Designing a minibinder against ribosomal protein bS6

The target was bS6, a protein of the small subunit of the bacterial ribosome. The binding site lay across its beta strands and neighboring loops, where nonpolar side chains mingled with charged ones.

Target sequence: MREYELMCVVHPDLDENALSEMVKRISGWVTDNGGTVLKADVWGKRQLAYPIRKQKQGQYVLFQVNMAPSTGAILERNLRFQEPILRFLLSVK

Starting minibinder, 93 residues: SEREAIRRYLERVRRFRERLKRKIERGEDVKLSKNFYYQLLVVLDGDVGSLEIFQPRKGGTKKNIVVPADKEHLDSLLRIVEKAIEVLERELQ

Modelled complex:
């Protein structure tokens, strides 16, 4: 078990309910694989440094998680299939 | 334009790198906005396990991150900055 930080940049057009469901889904991938979500911090819309998929803004969500590295690989794989996720970064704390 | 936005951001990151190098020499904590920090991470586009990202250890604010003046934290931030510069330079070619 190690602590990780996951930053997700989500499409700005997801409404509050859709964003909440995305947060729950991501959290579920962690907990279903033996990890713990320590914090999920929704920052809201912020200006991107430059456009990504023609979006000038993104919704930032910061997760702090405790999980095995093998869970991290599963999480990364699942995140790549989520159309509304513009970017993500999983890093070891 | 998108290219101009990338060039402007690259210049901003280069200036931050120089400030960071001075802070490293002086053994001083580095303060930066959360928005700027996460914009750097967006440039890195989802690498797993190759970067160490450190959260504030001295009680930063809702808007700011404080990176402690120790080798592990400052070296990690410098790696993030140098990698971001590489990516941005490649985008401008």
């Amino acid at each position: 078990m190690r602590e990780y930080e996951l930053m997700c940049v989500v499409h700005p057009d997801l409404d509050e309910n859709a964003l909440s469901e995305m947060v729950k889904r991501i959290s579920g991938w962690v907990t279903d694989n033996g990890g713990t979500v320590l914090k999920a911090d929704v920052w809201g819309k912020r200006q991107l440094a430059y456009p990504i998929r023609k979006q000038k803004q993104g919704q930032y969500v910061l997760f702090q998680v405790n999980m095995a590295p093998s869970t991290g690989a599963i999480l990364e794989r699942n995140l790549r299939f989520q159309e509304p996720i513009l970017r993500f970064l999983l890093s070891v704390k | 334009s998108e290219r101009e936005a990338i060039r402007r951001y690259l210049e901003r990151v280069r200036r931050f790198r120089e400030r960071l190098k001075r802070k490293i020499e002086r053994g001083e904590d580095v303060k930066l906005s959360k928005n700027f920090y996460y914009q750097l991470l967006v440039v890195l586009d989802g690498d797993v396990g190759s970067l160490e990202i450190f959260q504030p250890r001295k009680g930063g604010t809702k808007k700011n991150i404080v990176v402690p003046a120790d080798k592990e934290h400052l070296d990690s931030l410098l790696r993030i900055v140098e990698k971001a510069i590489e990516v941005l330079e490649r985008e401008l070619q």

All structures and binding effects described here were computed, and none was tested at the bench.

Initially, binder helices 1 and 3 met the target loop around Y50, helix 2 lay across the strands, and the following binder loop ran alongside target R87 to V92. Each step modified the best design so far, the incumbent. Substitutions always refer to the binder.

1. G46I/Q55Y altered two loop residues: G46 shared a backbone hydrogen bond with target F88, and Q55 hydrogen-bonded to target E5. Predicted affinity decreased. The variant could not be placed confidently, perhaps because branched isoleucine resisted a backbone shape open to glycine, though the tyrosine may also have contributed.

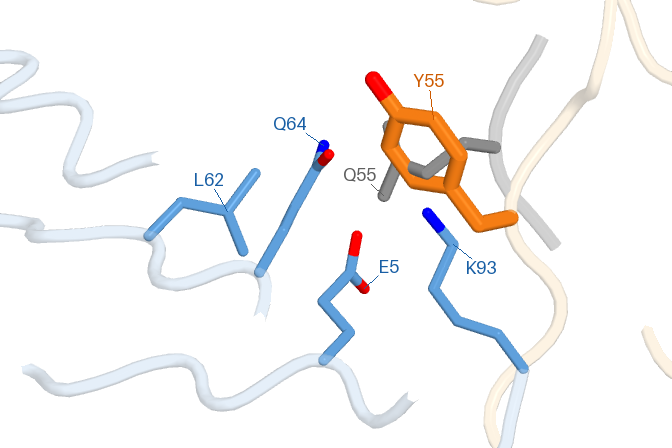
Q55Y overlaid on the earlier pose near target E5, L62, Q64 and K93, with the old side chain gray, the new one orange and target residues blue. These views use one predicted model apiece and draw its polar contacts as dashes; a bond that most other predictions lack is treated as absent in the text.

2. D45Q/G46L/Q55Y changed the same two positions plus D45, which formed a salt bridge with target R87. The combination was expected to hurt. No reliable binding arrangement emerged, and neutralizing the aspartate while enlarging the adjacent glycine plausibly unsettled the loop.

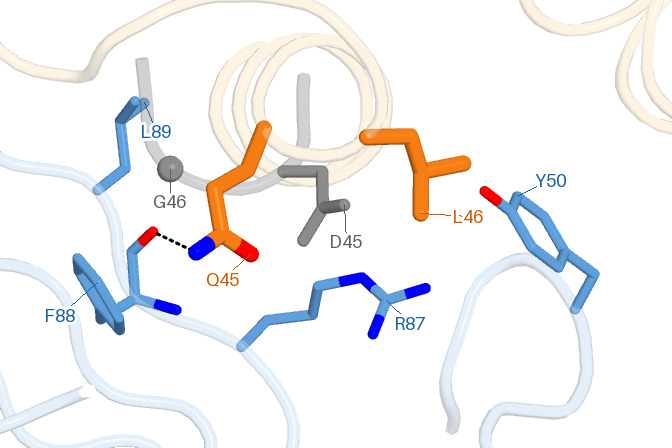
D45Q and G46L with target Y50, R87, F88 and L89.

3. Y38R/I53W replaced a helix 2 tyrosine resting on target M7 and W43, and a loop isoleucine against target L89 and S91. The variant was inferior by the score. Its position was uncertain; a charge beside nonpolar residues or an oversized ring could each have been responsible.

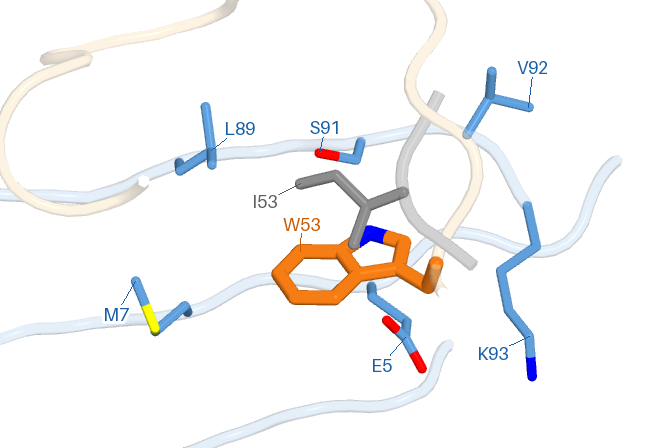
I53W among target E5, M7, L89, S91, V92 and K93.

4. Y38F/Q39R removed that tyrosine's hydroxyl and replaced the neighboring glutamine, which touched target A49. The pair was predicted to be deleterious. Without a dependable model of the complex, contacts offered no explanation.

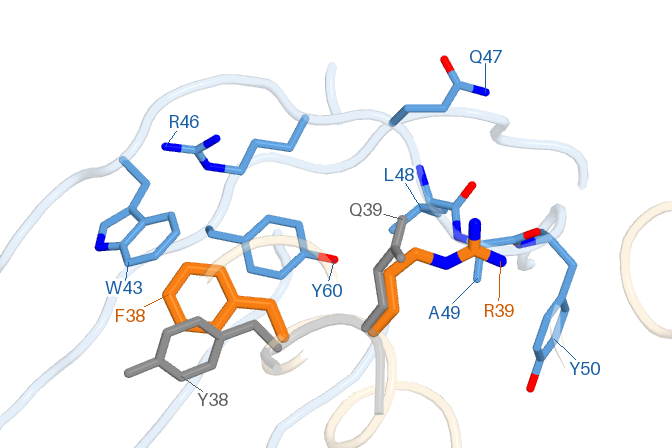
Y38F/Q39R superimposed on the earlier pose, with target W43, R46 to Y50, and Y60.

5. I6K/D47V changed a helix 1 residue lying against target Y50 and a loop aspartate that grazed target L89 and L90. Predicted affinity increased greatly, and this became the incumbent. K6 kept the Y50 contact, V47 settled against target E76 and L90, and binder G46 gained a backbone hydrogen bond to L90. Removing a negative charge near E76 probably let the loop sit closer, although neither substitution was tested alone.

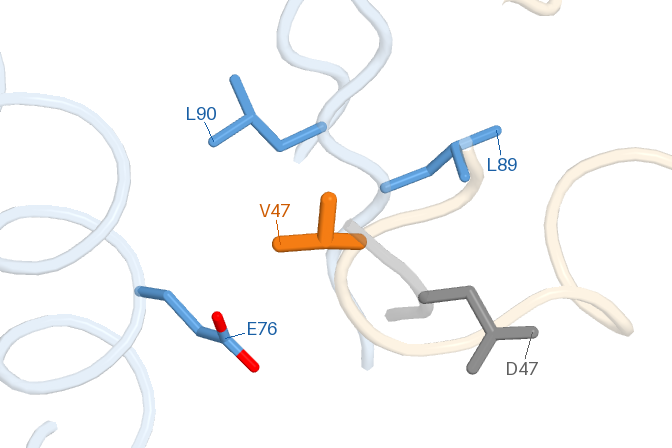
D47V beside target E76, L89 and L90.

6. L40I/V42T modified helix 2, where L40 had no lasting target contact and V42 pressed against target Y60 and R87. This design scored as inferior to the incumbent. I40 stayed out of the interface and T42 only brushed the target, suggesting that packing was lost without a compensating hydrogen bond.

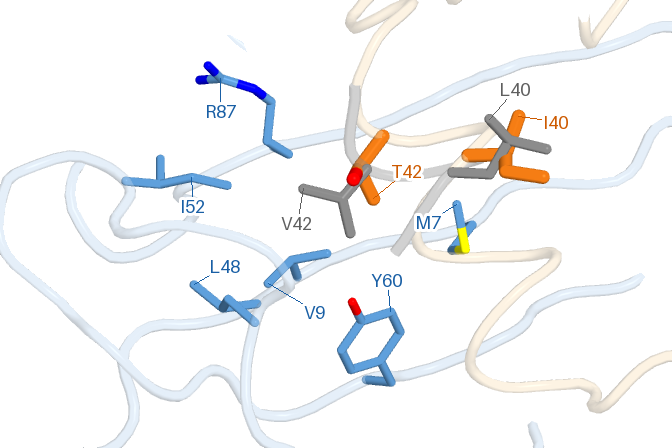
V42T and L40I, shown with target M7, V9, Y60 and R87.

7. K34R/V42T/S50D combined that threonine with changes to K34, which lacked a stable target partner, and S50, which skimmed target S91 and V92. Predicted affinity fell. R34 found no partner either, while T42 and D50 made only glancing contacts, so nothing appeared to replace the valine's packing.

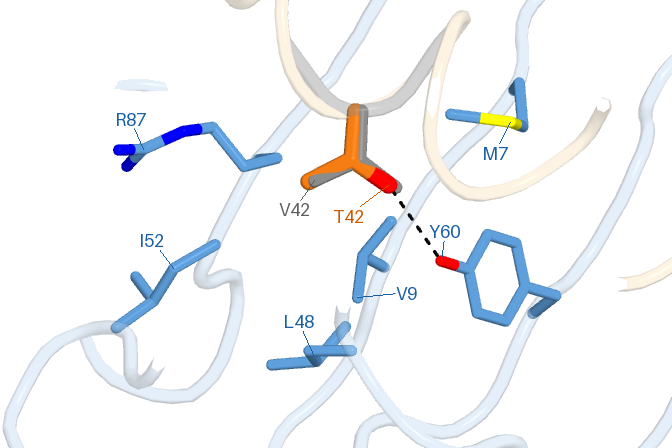
V42T amid target M7, V9, L48, I52, Y60 and R87.

8. K34R/N35D paired the same arginine with a change to helix 2's N35, which lightly touched target Q47. Together they were expected to hurt. D35 formed a salt bridge with target R46, but binder Q39 lost its packing against target L48, and binder D45 its hydrogen bond to target F88. Those losses may have outweighed the new charge pair.

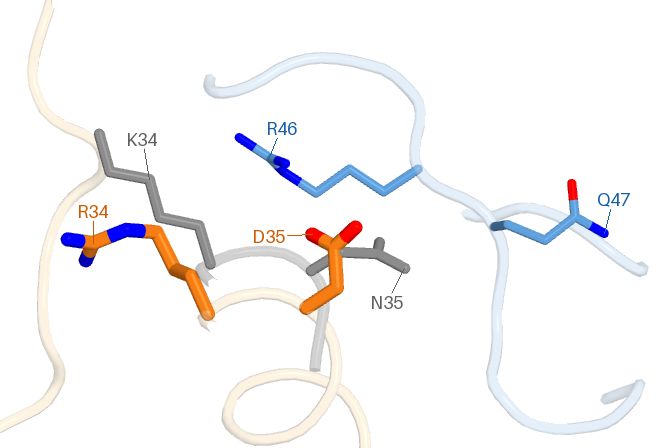
N35D and K34R with target R46 and Q47.

9. K6I/D45L/E91W involved K6, against target Y50; E91, a helix 3 residue just reaching Y50; and D45, which engaged target R87 and the F88 backbone. The set was predicted to be strongly deleterious. No trustworthy placement resulted. One likely cost was that leucine's side chain cannot hydrogen-bond.

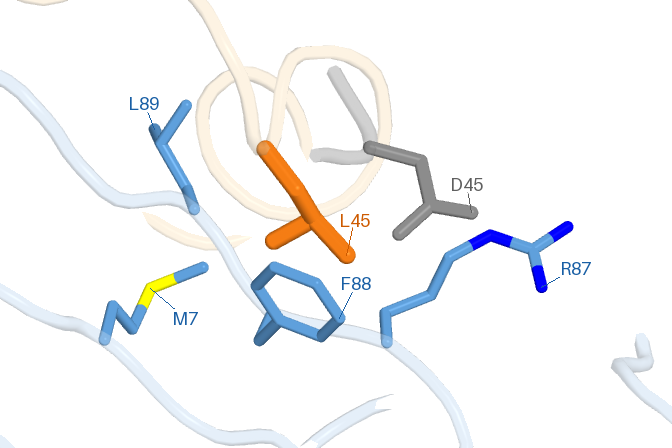
D45L mapped onto the earlier pose beside target M7, R87, F88 and L89.

10. Y9R/D45E replaced a helix 1 ring lying on target A49 and Y50, and lengthened the aspartate beside target R87. Predicted affinity decreased sharply, and the binding geometry was unresolved. Glutamate preserved the charge, so its extra reach, the lost ring or both may have mattered.

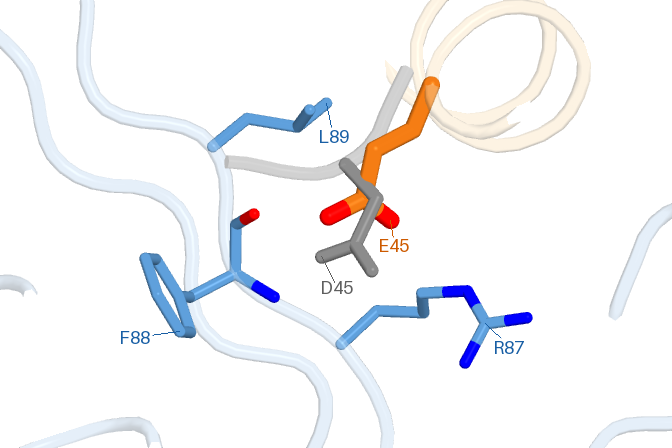
D45E next to target R87, F88 and L89.

11. V42K/V43A/D45E joined that glutamate to changes at V42, against target Y60 and R87, and V43, against target Y50. The result was far inferior by the score. The modeled complex was unreliable, but lysine could have repelled R87, and alanine offered less packing surface.

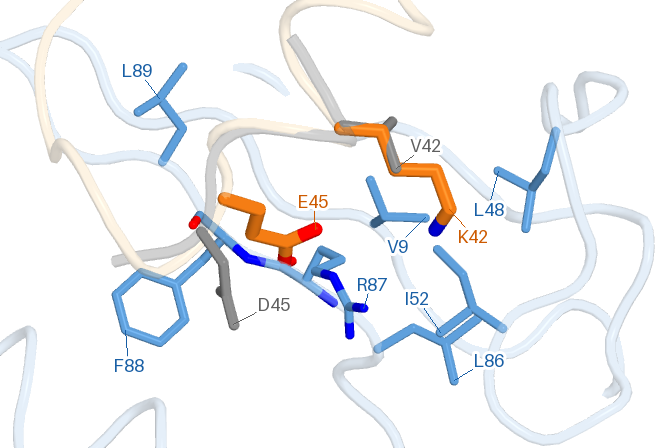
V42K and D45E on the earlier pose, with target V9, L48, I52 and L86 to L89.

12. K6N/L41E/F54L changed residues that met target Y50 (K6), M7 and L89 (L41), and E5 (F54). These substitutions were expected to hurt badly. The binder found no convincing position. Burying glutamate against methionine and leucine was a plausible cause, though it was not isolated.

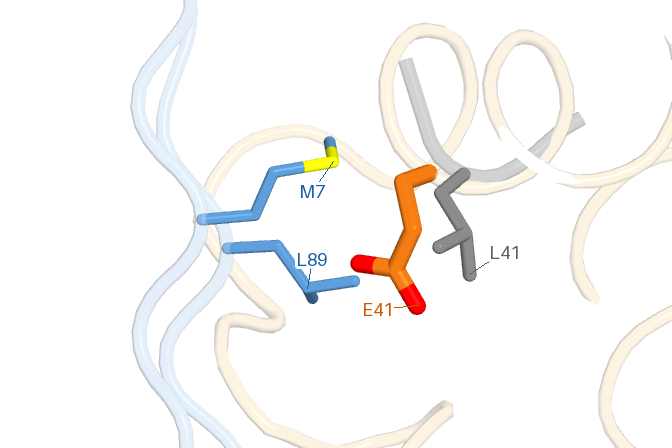
L41E overlaid on the earlier pose near target M7 and L89.

13. E2V/V48S/G49L altered E2, against target P51, and two loop residues whose backbones bonded to target L90 and S91; V48 also touched target L89. Predicted affinity dropped. V2 retained its contact and S48 hydrogen-bonded to target E76, but L49 made little contact. Binder G46 and V47 both let go of L90, suggesting a loosened loop.

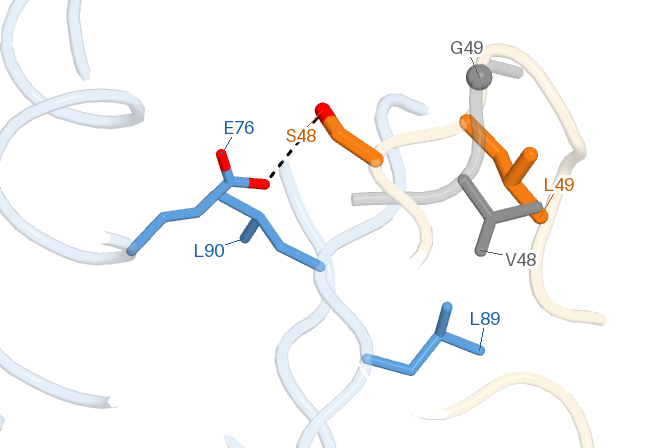
V48S and G49L alongside target E76, L89 and L90.

14. N35Y/G46S replaced the asparagine near target Q47 and the glycine whose backbone paired with target F88 and L90. The change was predicted to be deleterious. The binder shifted: Y35 lay against target R46 and Y60 and bonded to the Q47 backbone, while S46 held no stable contact. The additions apparently could not repay the lost backbone pairing.

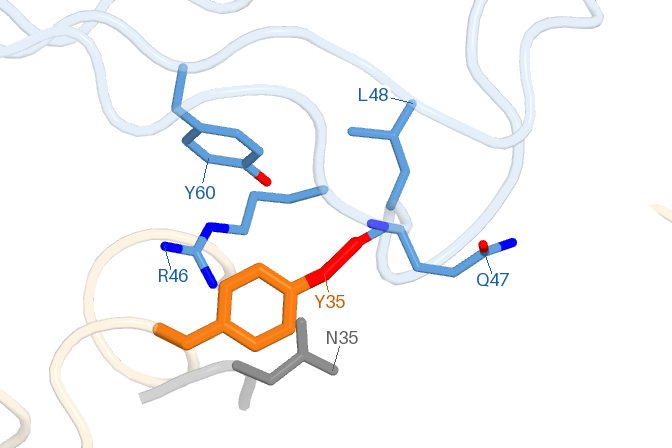
N35Y with target R46, Q47, L48 and Y60.

15. V47D/F54Y changed the valine touching target E76 and L90, and the phenylalanine that met target E5 through packing and a backbone hydrogen bond. By the score, the variant was inferior. Y54 disengaged, D47 sat near the like-charged E76, and backbone bonds to L90 disappeared, consistent with the repulsion inferred in step 5.

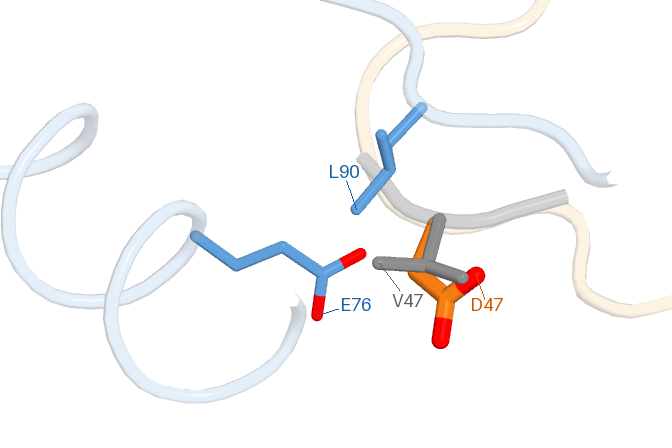
V47D near target E76 and L90.

16. Y9M/F54H/L88A altered Y9, on target A49 and Y50; F54, on target E5; and helix 3's L88, also on Y50. Predicted affinity decreased steeply. M9 preserved its contacts, whereas H54 and A88 kept no steady ones, pointing to lost packing at those two positions.

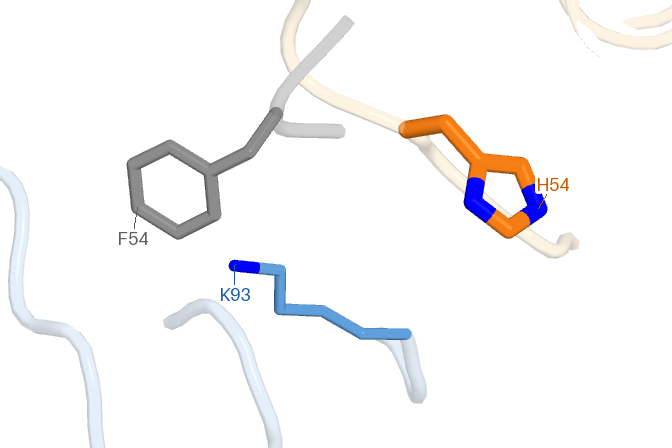
F54H near target K93, with the old binder superimposed on the new pose.

17. Y9H/N35D/V42T revisited the tyrosine on target A49 and Y50, the asparagine near target Q47, and the valine on target Y60 and R87. The trio was predicted to be beneficial and became the incumbent. H9 kept the tyrosine's contacts, D35 formed a salt bridge with target R46, and T42 hydrogen-bonded to Y60 and, through its backbone, R87. Binder K34 and Y38 also gained packing on the strands. N35D and V42T had appeared in inferior designs, so context probably mattered: here the threonine hydroxyl had a partner.

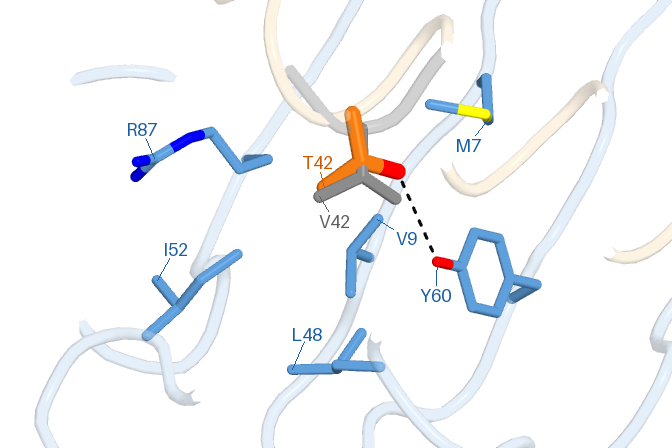
V42T surrounded by target M7, V9, L48, I52, Y60 and R87.

18. L40I/V43D changed the leucine outside the interface and the valine resting on target Y50. Predicted affinity increased, and both substitutions were kept. I40 still had no lasting contact, while D43 hydrogen-bonded to Y50, and binder L44 and I53 gained packing against target L89. Aspartate suits a tyrosine hydroxyl, making it the likelier contributor, although I40 could have acted indirectly.

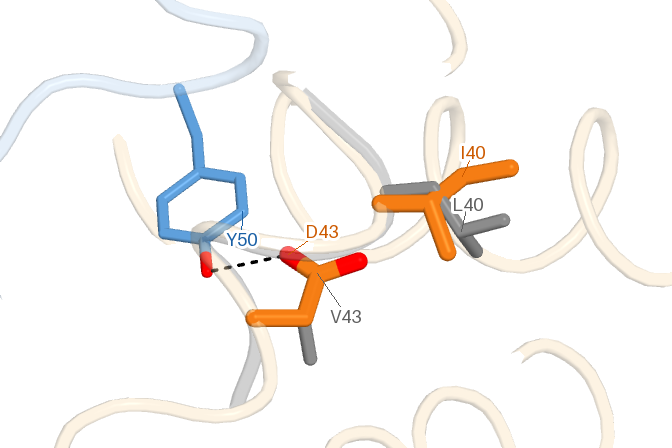
V43D and L40I with target Y50.

The best design came from step 18. It carried I6K/Y9H/N35D/L40I/V42T/V43D/D47V and was far superior to the start by the score, with a confidently modeled interface.

Final sequence: SEREAKRRHLERVRRFRERLKRKIERGEDVKLSKDFYYQILTDLDGVVGSLEIFQPRKGGTKKNIVVPADKEHLDSLLRIVEKAIEVLERELQ

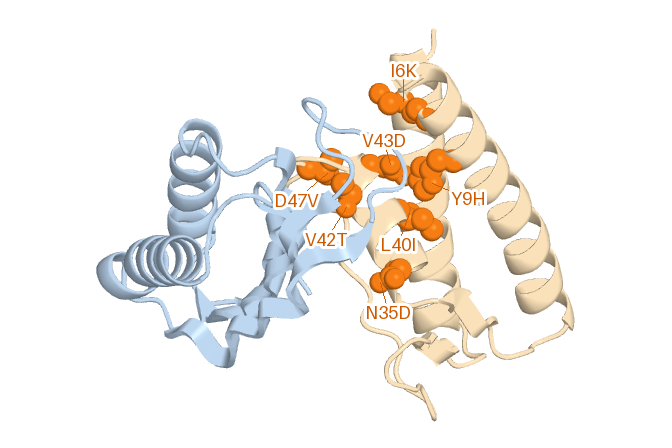
The final complex, with the target pale blue, the binder pale orange and side chains that differ from the start as orange spheres.

The predictions favored a binder that surrounded target Y50 with packing from K6, H9 and L88 and a hydrogen-bond acceptor at position 43. On the strands, they favored aromatic binder Y38 against target M7 and W43, nonpolar L41, L44 and I53 against target L89, and threonine at 42 when it could bond to target Y60. In the binder loop, the preferred residues were a short acid at 45 for target R87, glycine at 46 for backbone pairing, and F54 and Q55 near target E5. Binder D35 and V47 arrived with predicted gains, though neither was among the final model's main contacts.

The same predictions argued against charge at binder position 41, lysine at 42, an acid at 47 near target E76, larger residues replacing G46 or G49, and trimming L88. Because substitutions always came in groups, each of these preferences remained an inference.